# Nanobody design review: a bacterial pyridoxamine 5'-phosphate oxidase family protein

The starting design is a 126-residue nanobody that sits against the β-strands of a bacterial pyridoxamine 5'-phosphate oxidase family protein, possibly a single domain of it. All structures and outcomes here come from computation, not measurement.

Target sequence: MAETFSELNEKHINFIKAQKIFFVATAPSNLKDEFVNLSPKGYDVLEILDNKTVVYADYPGSGNETATHLQQNGRLTIMFASFDKTPMILRLYGHGEAA

Starting design: QVQLVESGGGLVQAGDSLRLSCAASGRTSSISLMAWFRQAPGKEREFVAAIIWSSGTTYYADSVRGRFTISKDNAKNTVNLRMNSLKSEDTAIYYCAARRLRGGFYILQNGNYGYWGQGTQVTVSS

In silico complex, binder last:
């Protein structure tokens, strides 16, 4: 059952910090011959600056398609998921940009 | 309004170390991220290292990882770049840059920064 929040709370932050990987999804503005990108990332490159601001590093040569999509429309979803004995999912929807 | 002033550039020999500093002034409370870039003659400006001001978390380009260290001094509003084991390919003008990260998602890569210093020349001779 999904609940919707306008900013991260302490429960969200604690859940995010417990994950080893996360997923980033972006989509093109032009649908012809372009597709949704879904990329896994290691948590050690992610930082929560405040309850509305998330940063991650993407320097190992991945993320070119992600950067292209962000330049086109800025739309981005980050998903965290627990796959152990109590499976849980948290999705962050928002806008991102290269920094 | 943020002003950035680099210092510490100069001429050194391969294998030497050098320390660059970047002093930030003005509305520095709005700075979230500070970084070093460099530009060699005839080449495009490239990312070197970045630091998140609040946490001290650091990021490095592959070409400098293990040799360069970015750090901050909260009391002086400065960011430093210690460059060890310098090579001739490290010769470049080094620029300090800063930007605000406020709300949303940010991907640290070769992005645009709002504030730039004037640059300081580093020359590594063999």

Numbering is sequential along each chain, with no antibody scheme. Binder CDR3 residues Gly104 to Gln109 hydrogen-bond through their backbone to two target segments, Lys52 to Asp58 and His95 to Ala99. Binder Phe105 lies among target Val54, Leu76, Ile78 and Leu92 to His95, and binder Arg99 forms a salt bridge with target Glu97. CDR2 meets target Glu47, Leu49 and Ala57.

Each candidate is built on and compared with the working design, the best so far.

## F105N and Q109F

With F105N and Q109F, the candidate is predicted to bind worse. No reliable placement emerges. Asparagine probably cannot replace Phe105 in its largely hydrophobic pocket, although the edit at 109, beside target Ala98, may contribute.

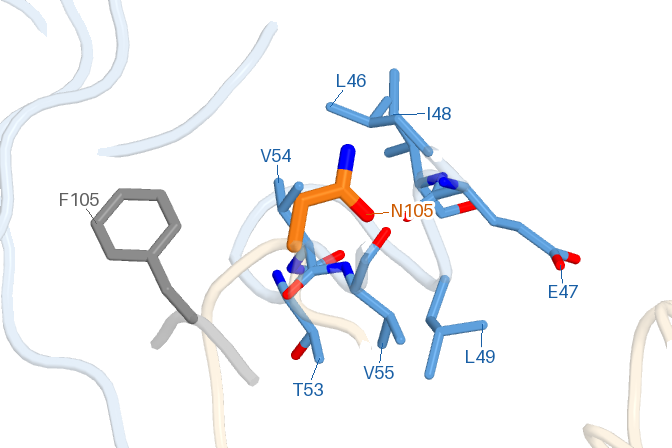
F105N laid onto the earlier pose near target Glu47, Leu49 and Val54, with the old side chain gray, the new one orange and target residues blue. The close-ups each come from a single predicted structure, whose polar contacts are dashed; the text counts only contacts that most of the models share.

## T57Y and G104Y

T57Y with G104Y ranks worse. Thr57 hydrogen-bonded to target Glu47, and Gly104 paired with the target backbone at Lys52 and Val54. Either ring might disturb these bonds, but the pose is too uncertain to tell.

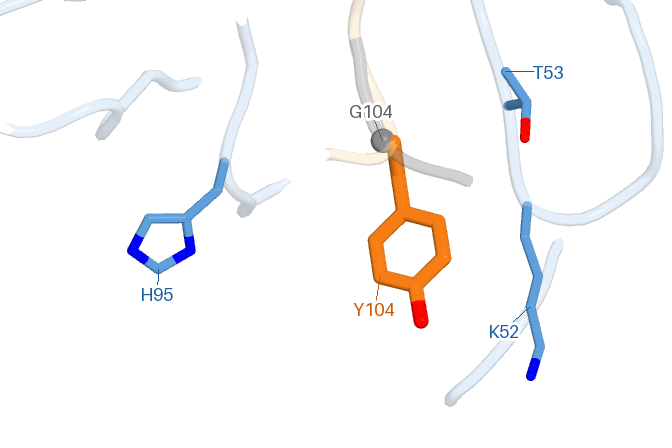
G104Y beside target Lys52, Thr53 and His95.

## S55Y and Q109Y

S55Y and Q109Y make a poorer predicted binder. Tyrosines replace a serine bonded to target Glu47 and a glutamine beside target Ala98. As with the earlier ring at 109, the pose is unresolved, hinting that this position disfavors aromatics.

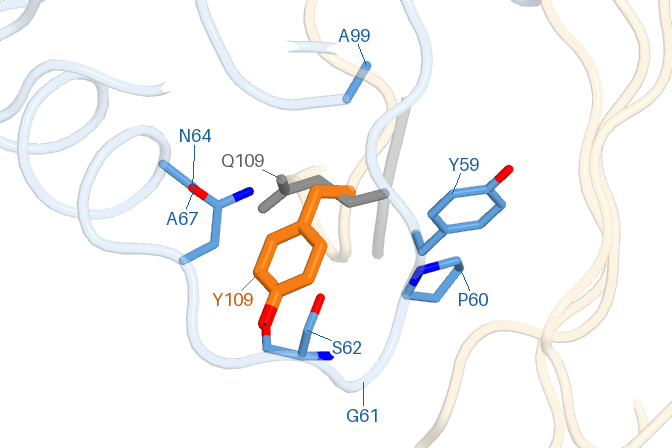
Q109Y near target Pro60, Ser62, Ala67 and Ala99.

## S55I and L108I

The S55I and L108I candidate is predicted to bind far better. Ile55 trades serine's hydrogen bond to target Glu47 for packing against Glu47 and Leu49, and binder Thr57 also settles against Glu47. Ile108 keeps target Val55 and the backbone bond to Tyr56, but loses the bond to Asp58.

Added nonpolar contact and isoleucine's preference for strands are both plausible causes. Both edits enter the working design.

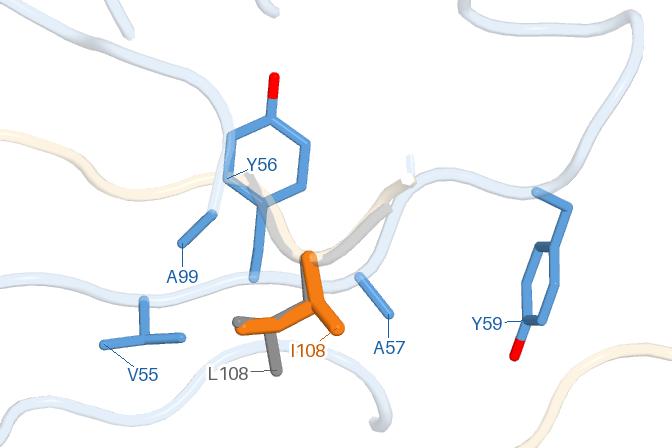
L108I beside target Val55, Tyr56 and Ala57.

## R99K and Y106W

Combining R99K with Y106W is computed to be unfavorable. Lys99 touches target Ala99 but lacks arginine's salt bridge to Glu97, so positive charge alone seems insufficient. Trp106 keeps the backbone bonds and its contact with target Glu97, while losing Thr53 and Ala99.

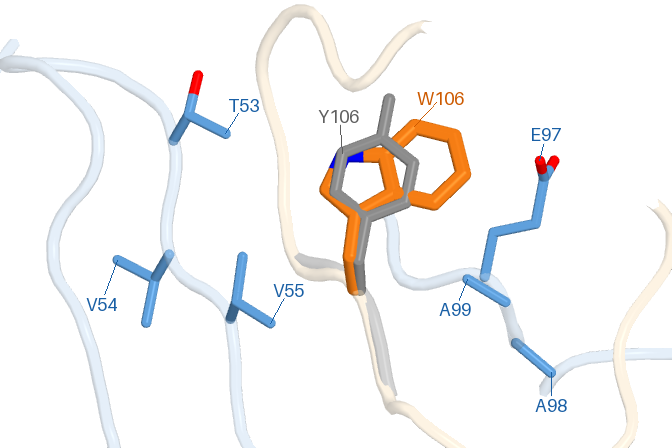
Y106W among target Thr53, Val55, Glu97 and Ala99.

## G104S and N110P

G104S plus N110P ranks far worse. The binder has no dependable pose. Asn110 had no steady target contact, but proline could distort the adjoining paired backbone. Serine's effect at 104 cannot be separated from this.

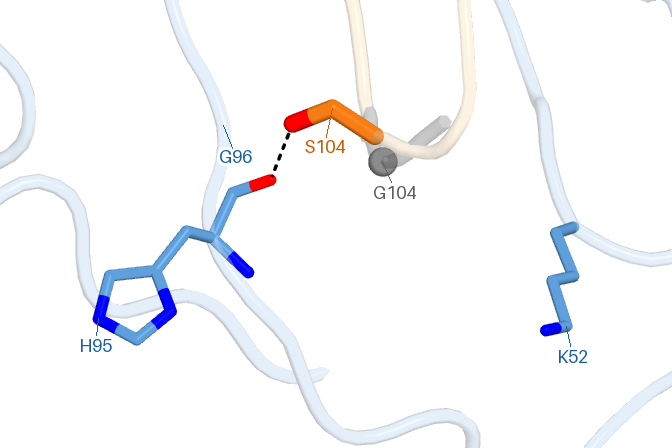
G104S near target Lys52, His95 and Gly96.

## R102Q and Y106E

The candidate carrying R102Q and Y106E is a much poorer predicted binder. Its placement is uncertain. Arg102 only grazed target Thr53, whereas Tyr106 lay across Thr53, Glu97 and Ala99. Glutamate removes that ring and may repel target Glu97.

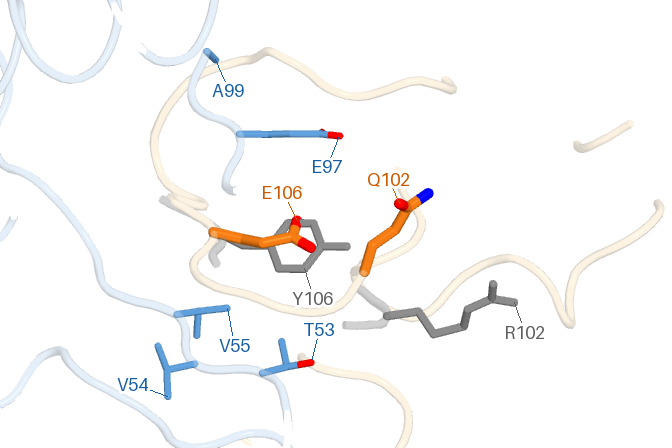
Y106E and R102Q with target Thr53, Val55, Glu97 and Ala99.

## R99S and I108K

R99S and I108K are computed to be strongly unfavorable. No trustworthy pose results. Serine is too short and uncharged to replace the bridge to target Glu97, and lysine brings charge to where isoleucine met target Val55. Either could be costly.

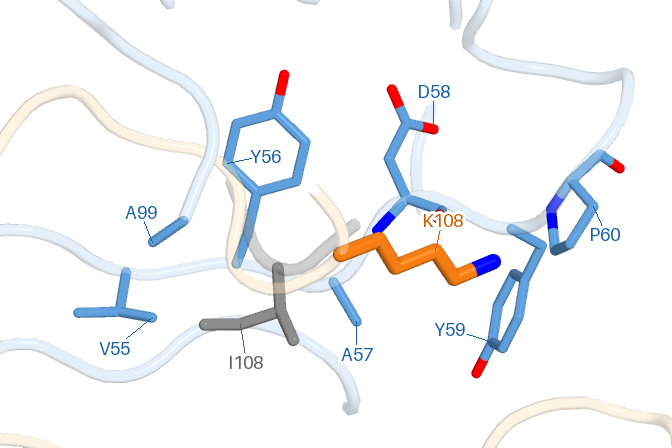
I108K laid onto the earlier pose near target Val55, Tyr56 and Ala57.

## F105M and Y113F

With F105M and Y113F, the design is predicted to bind far worse. Both edits preserve hydrophobic character, yet the pose is unresolved. Methionine may fill the pocket less well than a flat ring, or Tyr113, beside target Ala99, may need its hydroxyl.

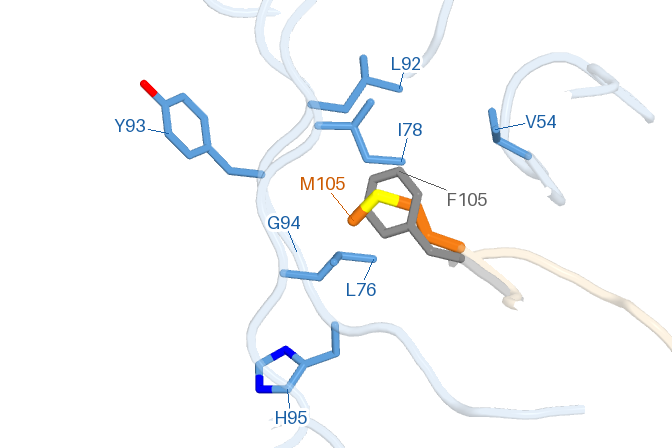
F105M among target Val54, Leu76, Ile78 and Leu92.

## Y59F and G104K

Y59F together with G104K ranks better. Phe59 keeps target Ala57 and adds Val45, a nonpolar neighbor suited to a ring without a hydroxyl. Lys104 preserves glycine's backbone bonds and reaches target Glu97, lying against it and forming a salt bridge. Binder Tyr106 gains target Val55, while binder Ile107 loses target Asp58.

Either edit could explain the gain, and the working design takes both.

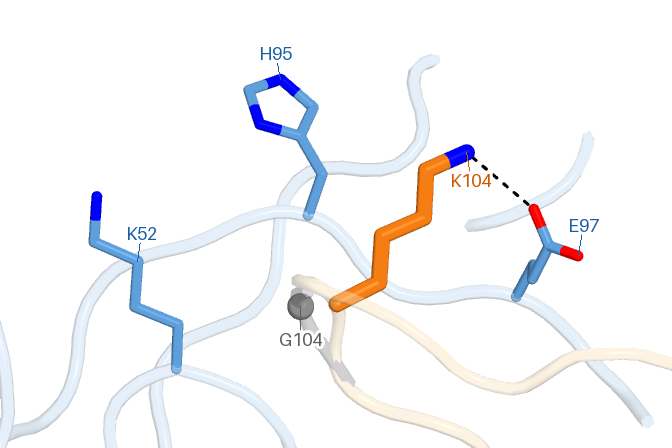
G104K with target Lys52, His95 and Glu97.

## I108V and G111I

The I108V and G111I pair is a much poorer predicted binder. The shorter Val108 keeps target Ala57 and the backbone bond to Tyr56, but loses Val55. Ile111, like the glycine before it, only brushes the target.

Binder Ile52, Arg99 and Lys104 lose some packing, while Phe59, Ile107 and Gln109 gain some. This suggests a shifted, less favorable fit.

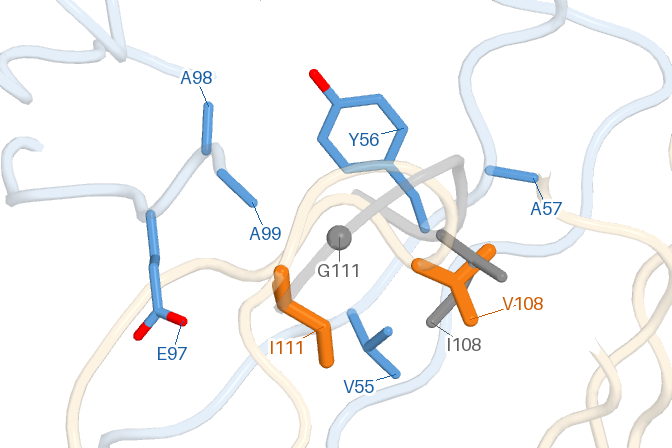
I108V and G111I with target Val55, Ala57, Glu97 and Ala99.

## Y106N and N112L

Y106N with N112L is predicted to bind far worse. The model cannot place it reliably. Asn112 was marginal, beside target Ala98, so the likelier cause is losing the Tyr106 ring that spanned both target segments.

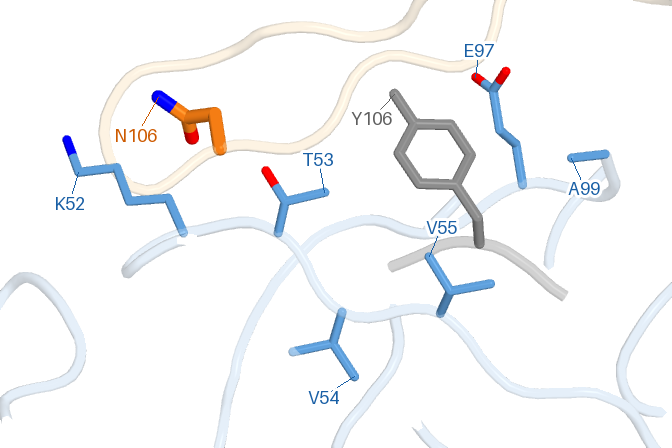
Y106N laid onto the earlier pose near target Thr53, Val55, Glu97 and Ala99.

## F59Y and R99Y

F59Y and R99Y rank far worse. The pose is indeterminate. Position 59, by target Val45 and Ala57, returns to a tyrosine that earlier working designs accommodated. Suspicion therefore falls more on Tyr99, which cannot form a salt bridge with target Glu97.

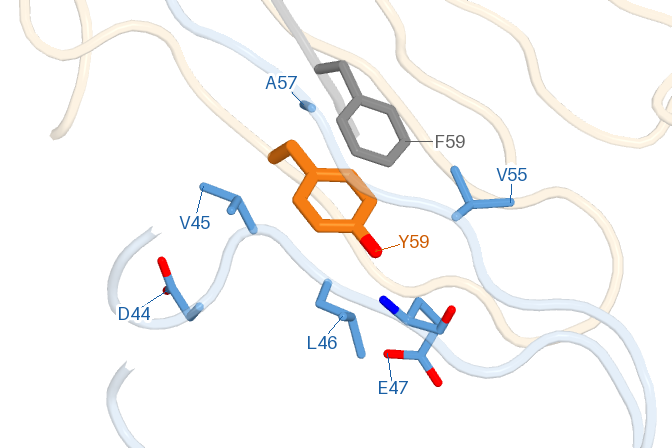
F59Y near target Val45, Glu47 and Ala57.

## T57S and R99L

Pairing T57S with R99L is computed to be strongly unfavorable. Ser57 reproduces threonine's contacts with target Glu47. Leu99 loses the bridge to target Glu97 and only skims Ala99. Binder Tyr106 also loses target Ala99, though Ile107 regains target Asp58. The missing bridge is the likeliest explanation.

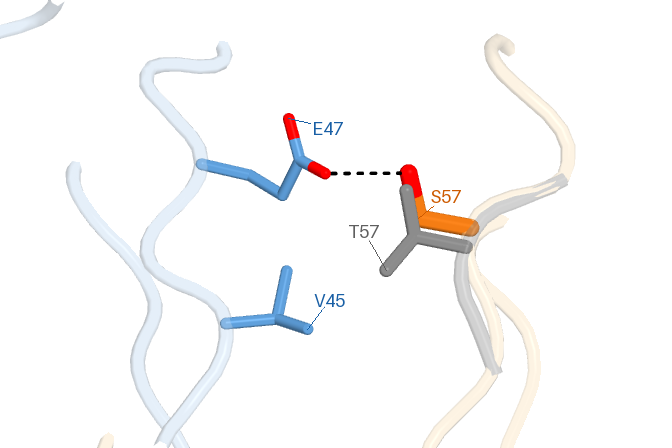
T57S beside target Val45 and Glu47.

## Q109L and Y113V

Q109L and Y113V give a much poorer predicted binder. Gln109 bonded to the backbone of target Ala99, and Tyr113 rested against that residue. Valine may be too short to do so, but without a credible pose the cause stays open.

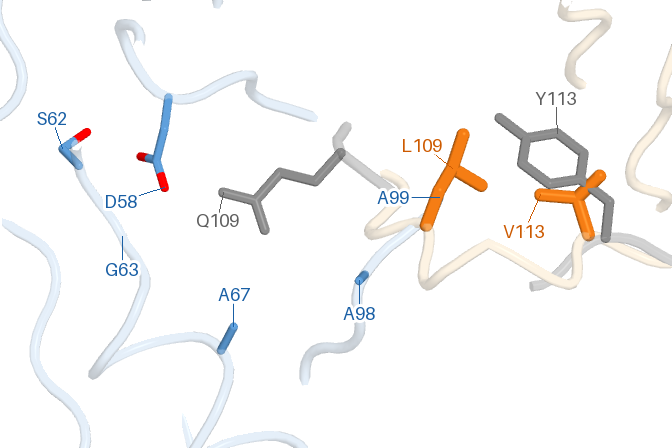
Q109L and Y113V laid onto the earlier pose near target Asp58, Ala98 and Ala99.

## I52W and K104N

The candidate with I52W and K104N ranks far worse. Its position on the target is unsettled. Tryptophan may crowd the space Ile52 filled among target Glu47, Leu49 and Val55, and asparagine lacks the charge and reach that Lys104 offered target Glu97.

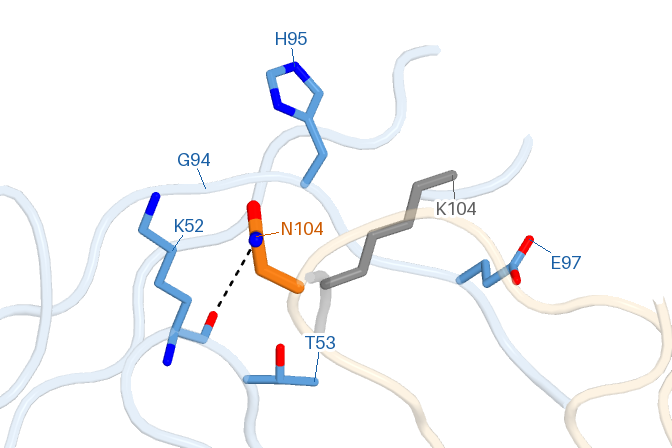
K104N near target Lys52, His95 and Glu97.

## I52P and I107L

I52P and I107L are predicted to bind far worse. No convincing pose appears. Proline may bend CDR2 away from target Leu49 and Val55, and leucine may fit target Tyr56 and Leu70 less well than Ile107 did.

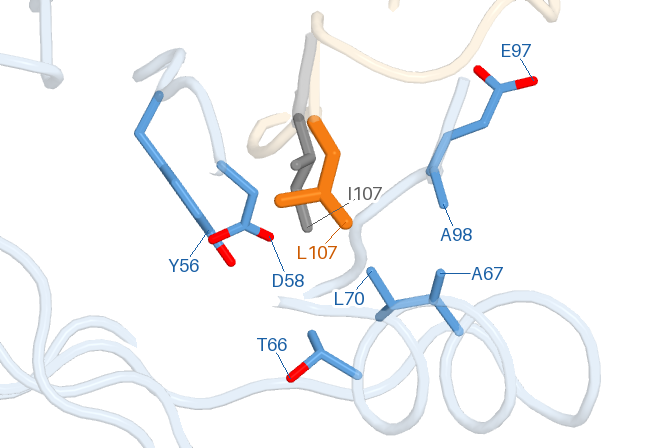
I107L among target Tyr56, Leu70 and Glu97.

## The final design

The best design carries S55I, Y59F, G104K and L108I. It is predicted to bind far better than the start, with moderate confidence in the modelled interface.

Final design: QVQLVESGGGLVQAGDSLRLSCAASGRTSSISLMAWFRQAPGKEREFVAAIIWSIGTTFYADSVRGRFTISKDNAKNTVNLRMNSLKSEDTAIYYCAARRLRGKFYIIQNGNYGYWGQGTQVTVSS

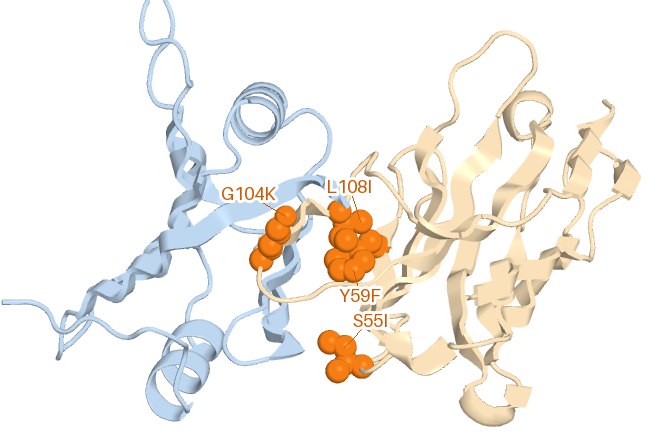
The final complex, with the target pale blue, the binder pale orange and side chains that differ from the start as orange spheres.

## What this target wants

Every candidate carried paired edits, so single-position preferences remain inferences. The predictions favor a CDR3 whose backbone, from 104 to 109, pairs with both target segments. Along it they favor Phe105 in the hydrophobic pocket, Tyr106 across the strands, Ile107 against target Tyr56 and Leu70, and Ile108 against target Val55 and Ala57. Long, positive side chains, Arg99 and Lys104, suit target Glu97.

In CDR2, they favor nonpolar Ile52, Ile55 and Phe59 over the target surface from Val45 to Ala57, with a small hydroxyl side chain at 57 bonding to target Glu47.

The predictions weigh against replacing Arg99, Phe105, Tyr106 or Tyr113, shortening or charging position 108, putting large hydrophobic residues at 109, and introducing proline at 52 or 110.